User: How does a binder cover aromatic and aliphatic side chains while also satisfying the charges around them? That is the problem posed by this site on a heme/steroid binding protein from Arcicella. The binder is a nanobody, and both chains are numbered sequentially.

Target: MLKKYSKSQLSLRNGQDRDEIWVAYKGHIYDVTHSRLWRNGKHYEHWAGQDLTDELKDAPHTDKVFEKFVVVGELV

Starting nanobody: QVQLQESGGGLVQAGGSLRLSCTVSGRDILDIIVGWFRQAAGKGREFVAAMNADLGLTYHTDSVKGRFTISKDSAKNTMYLQMNSLKPEDTAVYYCAHSLNEFYVEKESVYRNWGQGTQVTVSS

Predicted structure:
Amino acid sequence: MLKKYSKSQLSLRNGQDRDEIWVAYKGHIYDVTHSRLWRNGKHYEHWAGQDLTDELKDAPHTDKVFEKFVVVGELV
Amino acid sequence: QVQLQESGGGLVQAGGSLRLSCTVSGRDILDIIVGWFRQAAGKGREFVAAMNADLGLTYHTDSVKGRFTISKDSAKNTMYLQMNSLKPEDTAVYYCAHSLNEFYVEKESVYRNWGQGTQVTVSS
């Protein structure tokens, strides 16, 4: 059902190479393009288009945050 | 530069209520996480509650769940902490602070700018 994207395809959705901002977490790719924190936070410039699974492994609220965003596909 | 100013502290009897305000300048509250921390005498600063206003997400430490409610007024760029059913154990200096990290909202080290604090004293 969901489209599959490679890491290379994901990395293009960083708000600069393409207008979308996508991130992956635990195999799912989330569209965070309209998040104000992602658009305005300089910290997230390095995370856009990346798989954040390892980065967020100790974050207790990660699922709660990502539930607010649309899943656009799966990372392979 | 982001500046935060708390207000609304005071003396209240156990079982009473107070509403704290955190007015933010320099950034829109929809662009940040606003968190509330408290520090009782002789103790470290501990997480109380936070809001990701853009996503409408709120967070509370277990000891205040059901008693404290966090809310916003975007027109005033202000975050509120409504504290009900106050206990002597809630006595502390309350600080608001801002963060850009929506994943680690309980972690004091991710908060960048802090208010000066407002005293809440709950008498038994």

Expert: All structures and binding outcomes here are computed, not measured. The nanobody's CDR1 meets the target's Arg36, CDR2 lies along the helix bearing Lys64, Val65 and Lys68, and CDR3 reaches among Trp38, Tyr44, Leu56 and Phe66. Each trial mutates the binder and is compared with the template, the best design so far.

User: What does Leu30Ser/Leu57Ile/Glu102Ser/Val105Phe do?

Expert: Predicted affinity falls sharply. Ser102 hydrogen-bonds to target His43 but gives up glutamate's contacts with Leu37, Trp38 and Val65, while Ile57 keeps only Lys68. Ser30 adds a backbone hydrogen bond to Arg36 and Phe105 meets His61. Lost nonpolar contact may outweigh these gains.

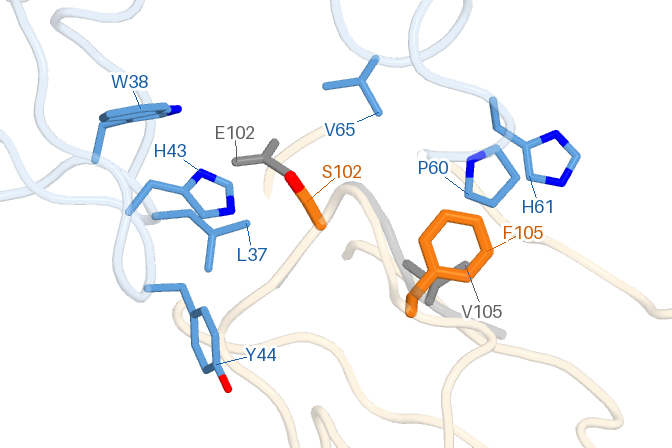
Glu102Ser and Val105Phe near Leu37, Trp38, His43 and His61, with old side chains gray, new ones orange and target residues blue. These views use one predicted model apiece and draw its polar contacts as dashes; the text follows the consensus of the predictions, so the two can differ.

User: And Leu57Val/Asn101Asp/Glu102Met/Glu106Asp?

Expert: This outperforms in silico and becomes the template. Met102 lies against the target's Leu37, Trp38 and His43, plausibly a better setting for an uncharged chain than a carboxylate. Asp101 gains a hydrogen bond to His46, Val57 retains Val65 and Lys68, and Asp106 trades a His61 hydrogen bond for contact with Pro60. No single mutation can take the credit.

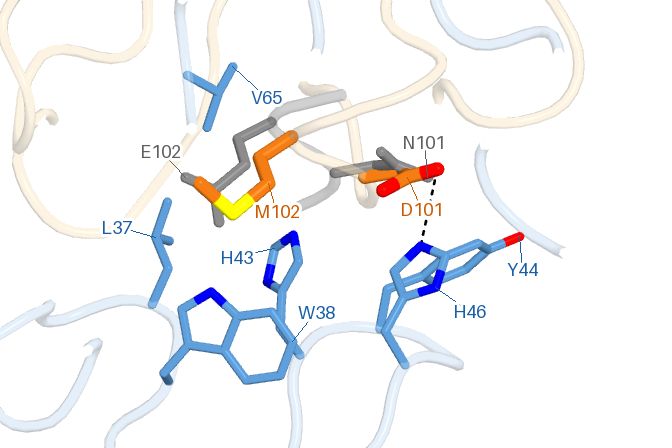
Glu102Met and Asn101Asp with target Leu37, Trp38, His43, Tyr44 and His46.

User: What about Leu30Arg in CDR1?

Expert: Predicted binding is essentially unchanged, so the template stays. Arginine keeps leucine's contact with target Arg36 while bringing like charges together. The binder's nearby Asp28 and Asp31 may soften the repulsion.

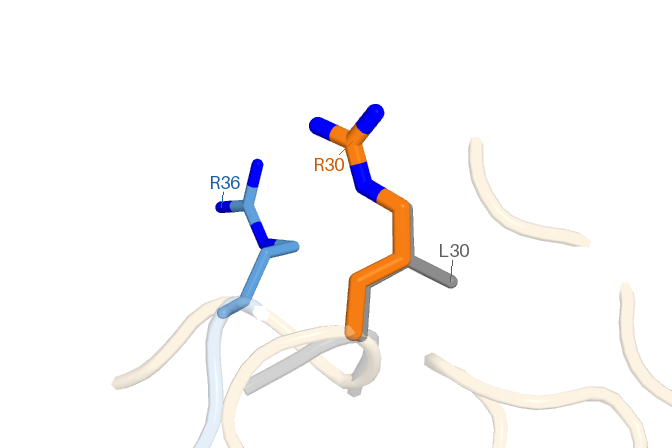
Leu30Arg beside target Arg36.

User: How does Leu30Asp/Met102Ser fare?

Expert: It is expected to be a much weaker binder. Asp30 makes a backbone hydrogen bond to target Arg36, but no salt bridge. Ser102 bonds to His43 yet leaves Leu37 and Trp38, and Asp101 loses its His46 bond. Uncovering that nonpolar patch is a likely cost, though both Ser102 variants also alter position 30.

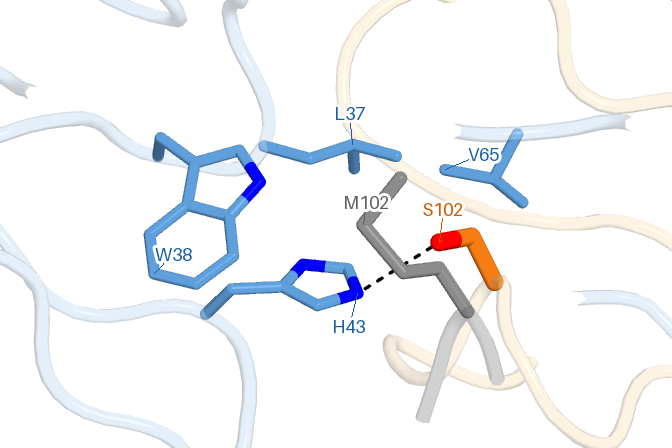
Met102Ser with target Leu37, Trp38, His43 and Val65.

User: What happens with Phe103Leu in CDR3?

Expert: Predicted binding is greatly reduced, and no reliable binding arrangement emerges. The phenyl ring occupies a pocket lined by the target's Trp38, His43, His46, Leu56, Thr62, Val65 and Phe66. Leucine is also hydrophobic, but smaller and not flat, so it probably fills that space less well.

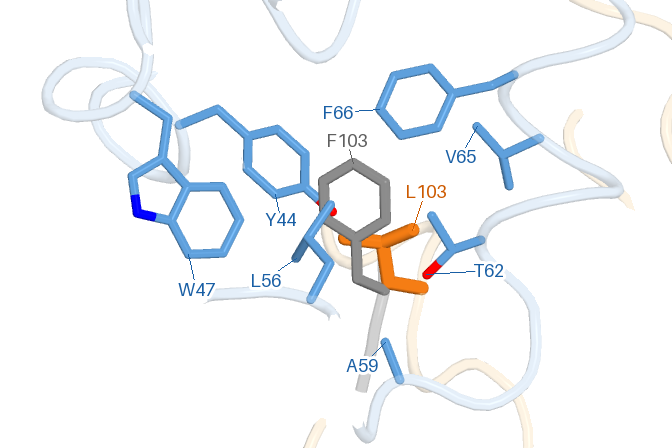
Phe103Leu among target Tyr44, Trp47, Leu56, Val65 and Phe66.

User: And Gly56Asp/Phe103Ile?

Expert: The pair underperforms badly in silico, with no dependable placement on the target. Gly56 only grazes target Lys68 in the template, and whether aspartate could pair with it is unresolved. Replacing the pocket's ring with branched isoleucine is the likelier problem, though the two are not separated.

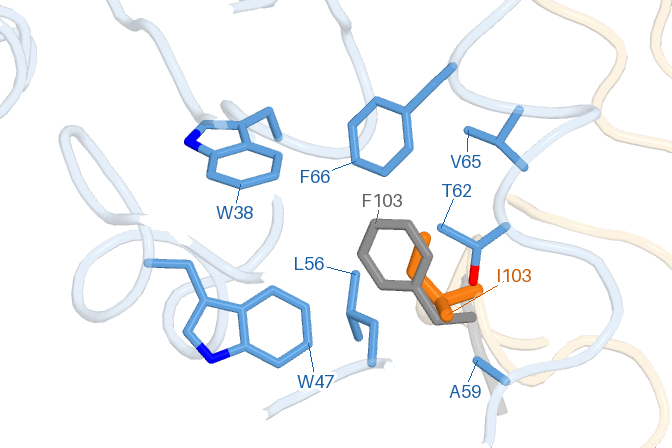
Phe103Ile among target Trp38, Leu56, Val65 and Phe66.

User: What comes of Asp54Gly/Asp106Thr?

Expert: Predicted affinity falls steeply. Glycine removes the CDR2 side chain that touches target Arg36 and hydrogen-bonds to its backbone, leaving no steady contact there. Thr106 shifts from Pro60 to His61, and binder residues 100 and 101 lose Tyr44. The missing polar anchor may explain part of the drop.

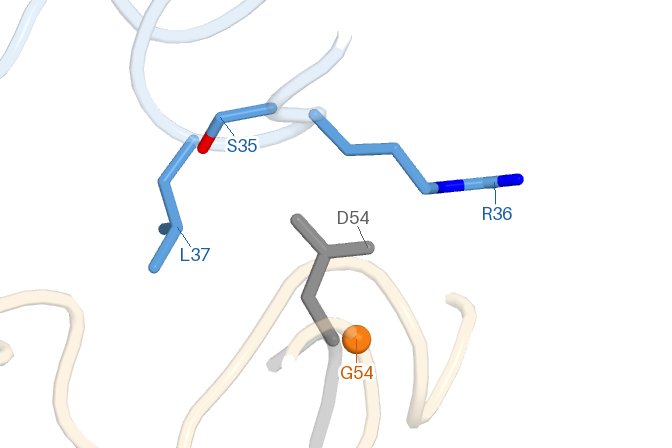
Asp54Gly beside target Ser35, Arg36 and Leu37.

User: How about Leu30Ile/Phe103Leu/Tyr104Leu/Val110Phe?

Expert: This design is expected to bind far more weakly. Leu103 does sit in the pocket here, but misses target Phe66. Leu104 keeps only Ala59, whereas tyrosine also touches Leu56 and hydrogen-bonds to the backbone of Glu55 and Asp58. Ile30 scarcely reaches Arg36, and Phe110 finds no lasting partner. Losing both CDR3 rings probably matters most.

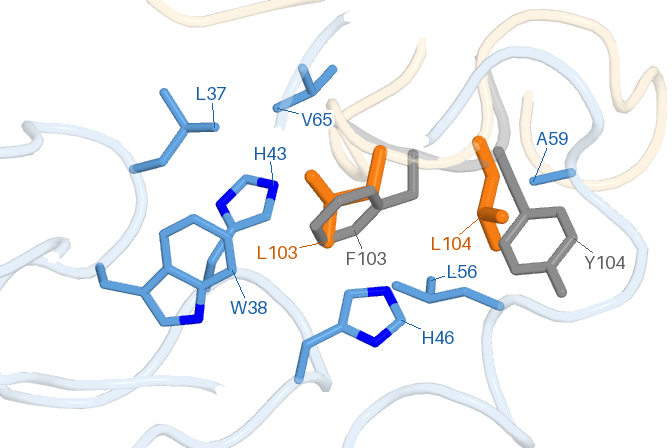
Phe103Leu and Tyr104Leu with target Trp38, His46, Leu56, Ala59 and Val65.

User: What does Leu55Ala do in CDR2?

Expert: Predicted binding is reduced. Leucine rests against the target's Lys68 and Phe69, while alanine only brushes Lys68. A methyl group seems too short to cover the lysine's hydrocarbon stem and the neighbouring ring.

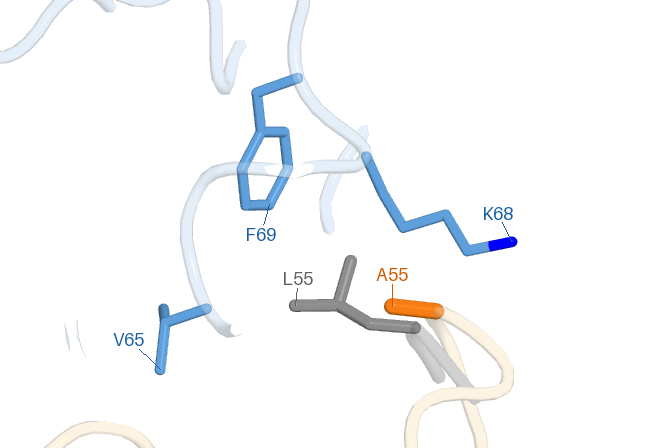
Leu55Ala near target Val65, Lys68 and Phe69.

User: And Leu100Arg?

Expert: Predicted affinity holds about level, and the template stands. Both side chains lie against target Tyr44, suggesting that arginine's long stem or flat guanidinium can substitute for leucine beside a ring.

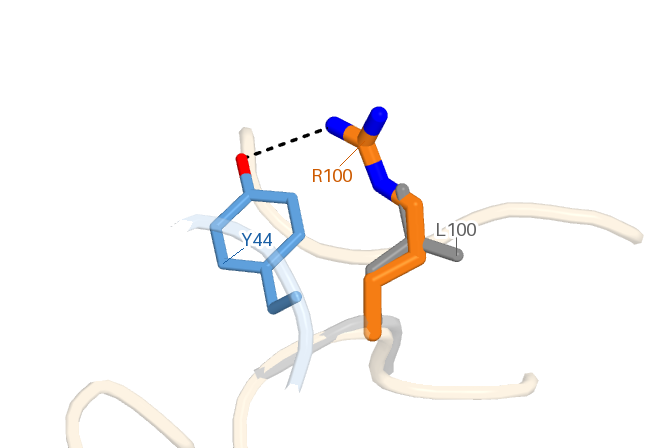
Leu100Arg against target Tyr44.

User: What is the result of Ile33Tyr/Asp101Tyr?

Expert: It underperforms by a wide margin in silico. Tyr101 keeps a hydrogen bond to target His46 and adds His43, but Tyr33 loses isoleucine's contact with Leu37. Binder Leu100 also leaves Tyr44, and Phe103 leaves Trp38. The added bulk may disturb how CDR3 sits.

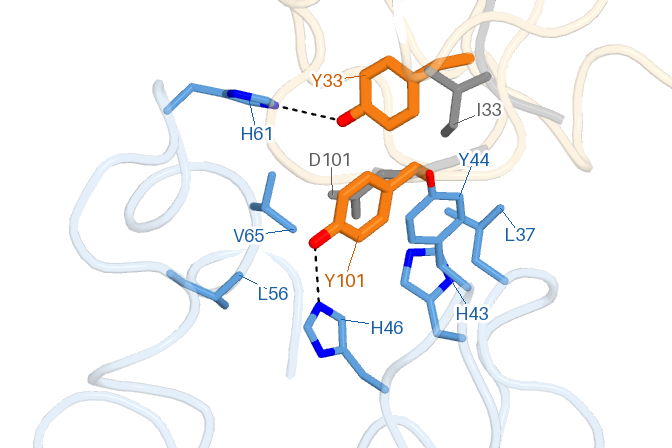
Asp101Tyr and Ile33Tyr with target Leu37, His43, Tyr44 and His46.

User: What about Phe103Tyr?

Expert: Predicted affinity falls a long way, and the complex cannot be modelled with confidence. The only addition is a hydroxyl, so the pocket around the target's Leu56, Val65 and Phe66 probably lacks either room or a hydrogen-bond partner for it.

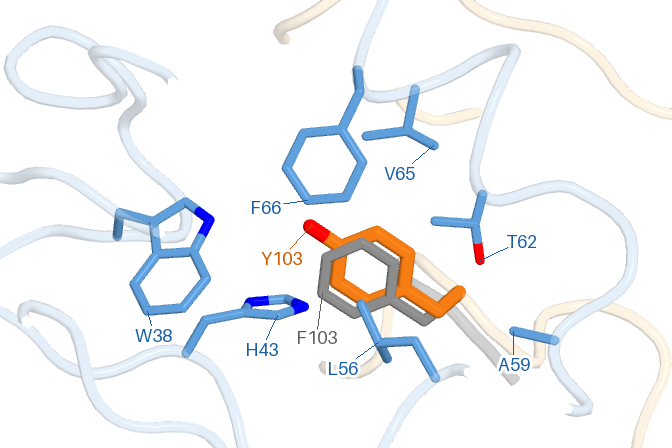
Phe103Tyr among target Trp38, Leu56, Val65 and Phe66.

User: How does Asp54Glu fare?

Expert: Predicted binding is improved, making this the template. Glutamate keeps aspartate's hydrogen bond to the backbone of target Arg36 and adds one to Ser35, apparently through its extra reach. Binder Asp31 also gains a salt bridge with Arg39, though that appears in some underperforming designs too.

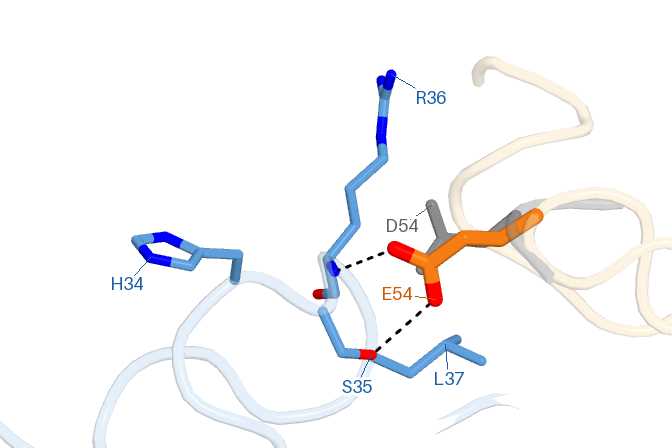
Asp54Glu with target His34, Ser35, Arg36 and Leu37.

User: And Tyr59Arg/Asp101Glu/Phe103Tyr/Tyr104Trp?

Expert: A much weaker binder is expected, with no trustworthy model of the complex. In the template, these positions meet the target's His61, His46, the pocket and the Glu55 to Ala59 stretch, respectively. Phe103Tyr alone causes a similar collapse, so little can be inferred about the others.

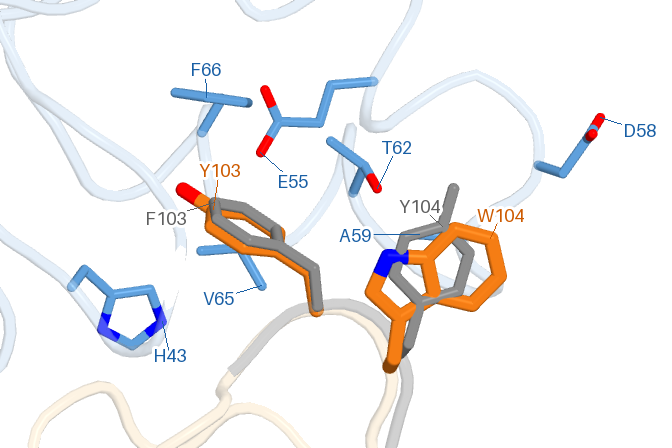
Phe103Tyr and Tyr104Trp near target Glu55, Asp58, Val65 and Phe66.

User: What does Tyr104Ile do?

Expert: Predicted binding is heavily reduced. Isoleucine touches only target Ala59, losing Leu56 and the hydrogen bonds to the Glu55 and Asp58 backbone. Binder Asp101 loses its His46 bond as well. A short nonpolar side chain seems unable to replace tyrosine's reach and polar tip.

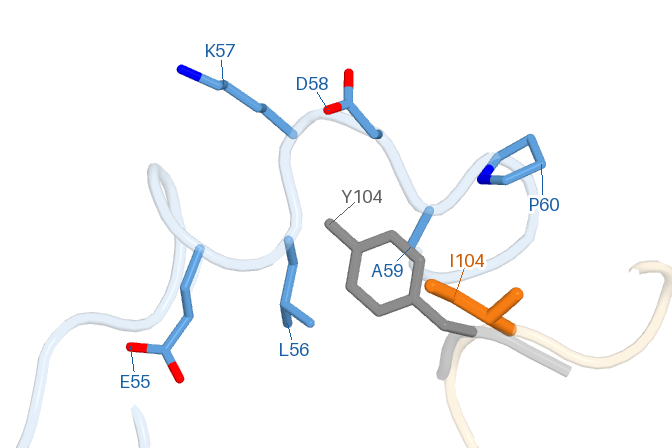
Tyr104Ile beside target Glu55, Leu56, Asp58 and Ala59.

User: What about Met102Glu/Asp106Glu?

Expert: Restoring these two starting residues underperforms in silico. Glu102 keeps the target's Leu37 and His43 and gains Val65, but loses Trp38. Glu106 only skims Pro60 and His61, and binder Glu54 loses its Ser35 bond. This fits a preference for an uncharged residue at 102, without isolating it.

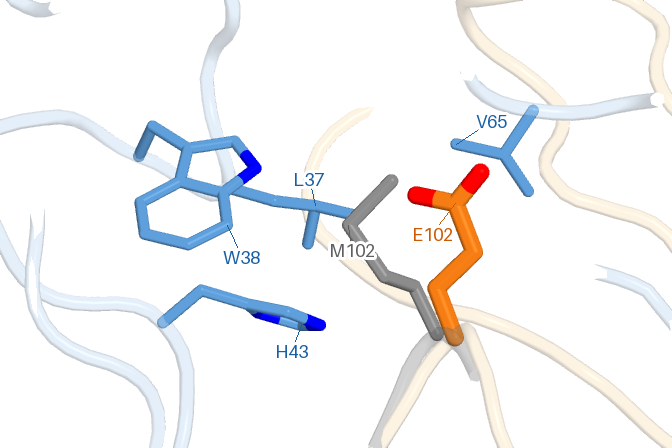
Met102Glu with target Leu37, Trp38, His43 and Val65.

User: And Tyr104Phe?

Expert: Predicted affinity falls markedly. The ring still meets the target's Leu56 and Ala59, but the hydrogen bonds to the Glu55 and Asp58 backbone vanish, as does binder Asp31's salt bridge with Arg39. Since only the hydroxyl is removed, it appears to be a key anchor.

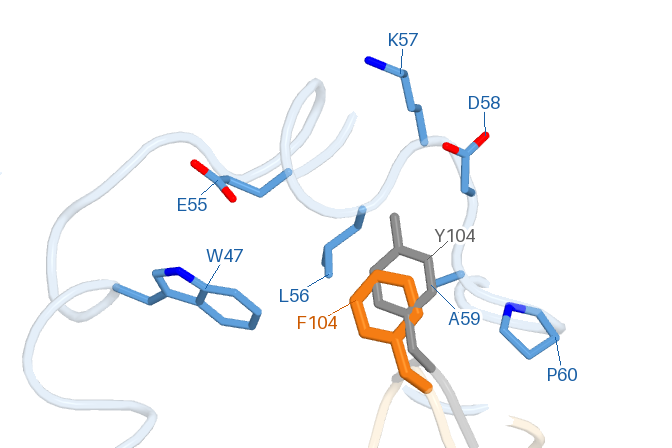
Tyr104Phe beside target Glu55, Leu56, Asp58 and Ala59.

User: What follows from Leu30Lys/Leu100Tyr/Met102Asp/Phe103Trp?

Expert: Predicted binding is drastically reduced, and the nanobody's position is uncertain. Residues 30 and 100, beside the target's Arg36 and Tyr44, each tolerate arginine, so suspicion falls more on the others. Aspartate would bring charge to Leu37 and Trp38, and tryptophan may overfill the pocket.

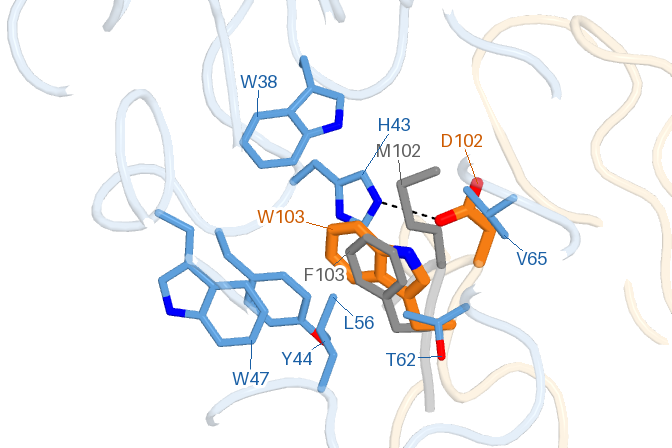
Phe103Trp and Met102Asp among target Trp38, His43, Leu56 and Val65.

User: How about Asn52Thr/Asp106His?

Expert: This is expected to be a stronger binder and becomes the template. Thr52 only grazes target Leu37, as asparagine does, and His106 keeps aspartate's contact with Pro60. Binder Met102 gains Val65 and Phe103 gains His43. Removing a negative charge near target Asp58 might help, but the mutated residues' contacts do not explain the gain.

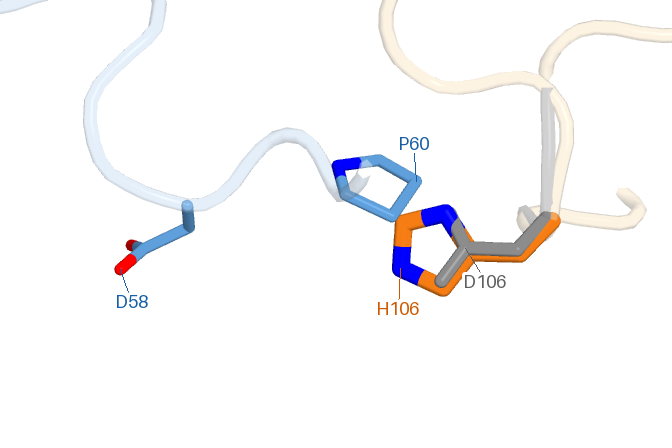
Asp106His near target Asp58 and Pro60.

User: Which design is best overall?

Expert: The current template, which far outperforms the starting nanobody in silico and has a confidently modelled interface. Relative to the start, it carries Asn52Thr/Asp54Glu/Leu57Val/Asn101Asp/Glu102Met/Glu106His.

Final nanobody: QVQLQESGGGLVQAGGSLRLSCTVSGRDILDIIVGWFRQAAGKGREFVAAMTAELGVTYHTDSVKGRFTISKDSAKNTMYLQMNSLKPEDTAVYYCAHSLDMFYVHKESVYRNWGQGTQVTVSS

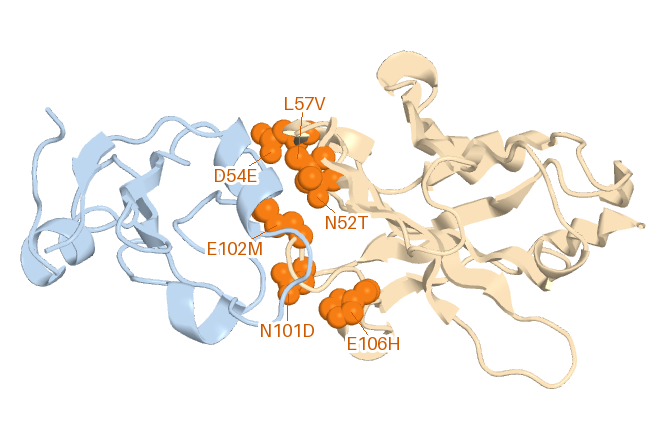
The final complex, with the target pale blue, the binder pale orange and side chains that differ from the start as orange spheres.

User: So what does this target want from a binder?

Expert: The predictions favor two neighbouring CDR3 rings with different jobs. Binder position 103 wants phenylalanine, for the pocket formed by the target's Trp38, Leu56, Val65 and Phe66. Position 104 wants tyrosine, whose hydroxyl can reach the backbone of Glu55 and Asp58. With less certainty, they favor methionine at 102 over Leu37 and Trp38, and aspartate at 101 beside His46.

In CDR2, they favor glutamate at 54 to bond with the target's Ser35 and Arg36, and leucine at 55 to cover Lys68 and Phe69. The binder's Asp28 and Asp31 pair with Arg36 and remain unmutated throughout. Positions 30 and 100 accept arginine without predicted gain, while the benefits of Thr52, Val57 and His106 are never isolated.

The predictions argue against adding a hydroxyl at 103, removing it at 104, replacing either ring with an aliphatic chain, or shortening 55, and probably against small or charged residues at 102.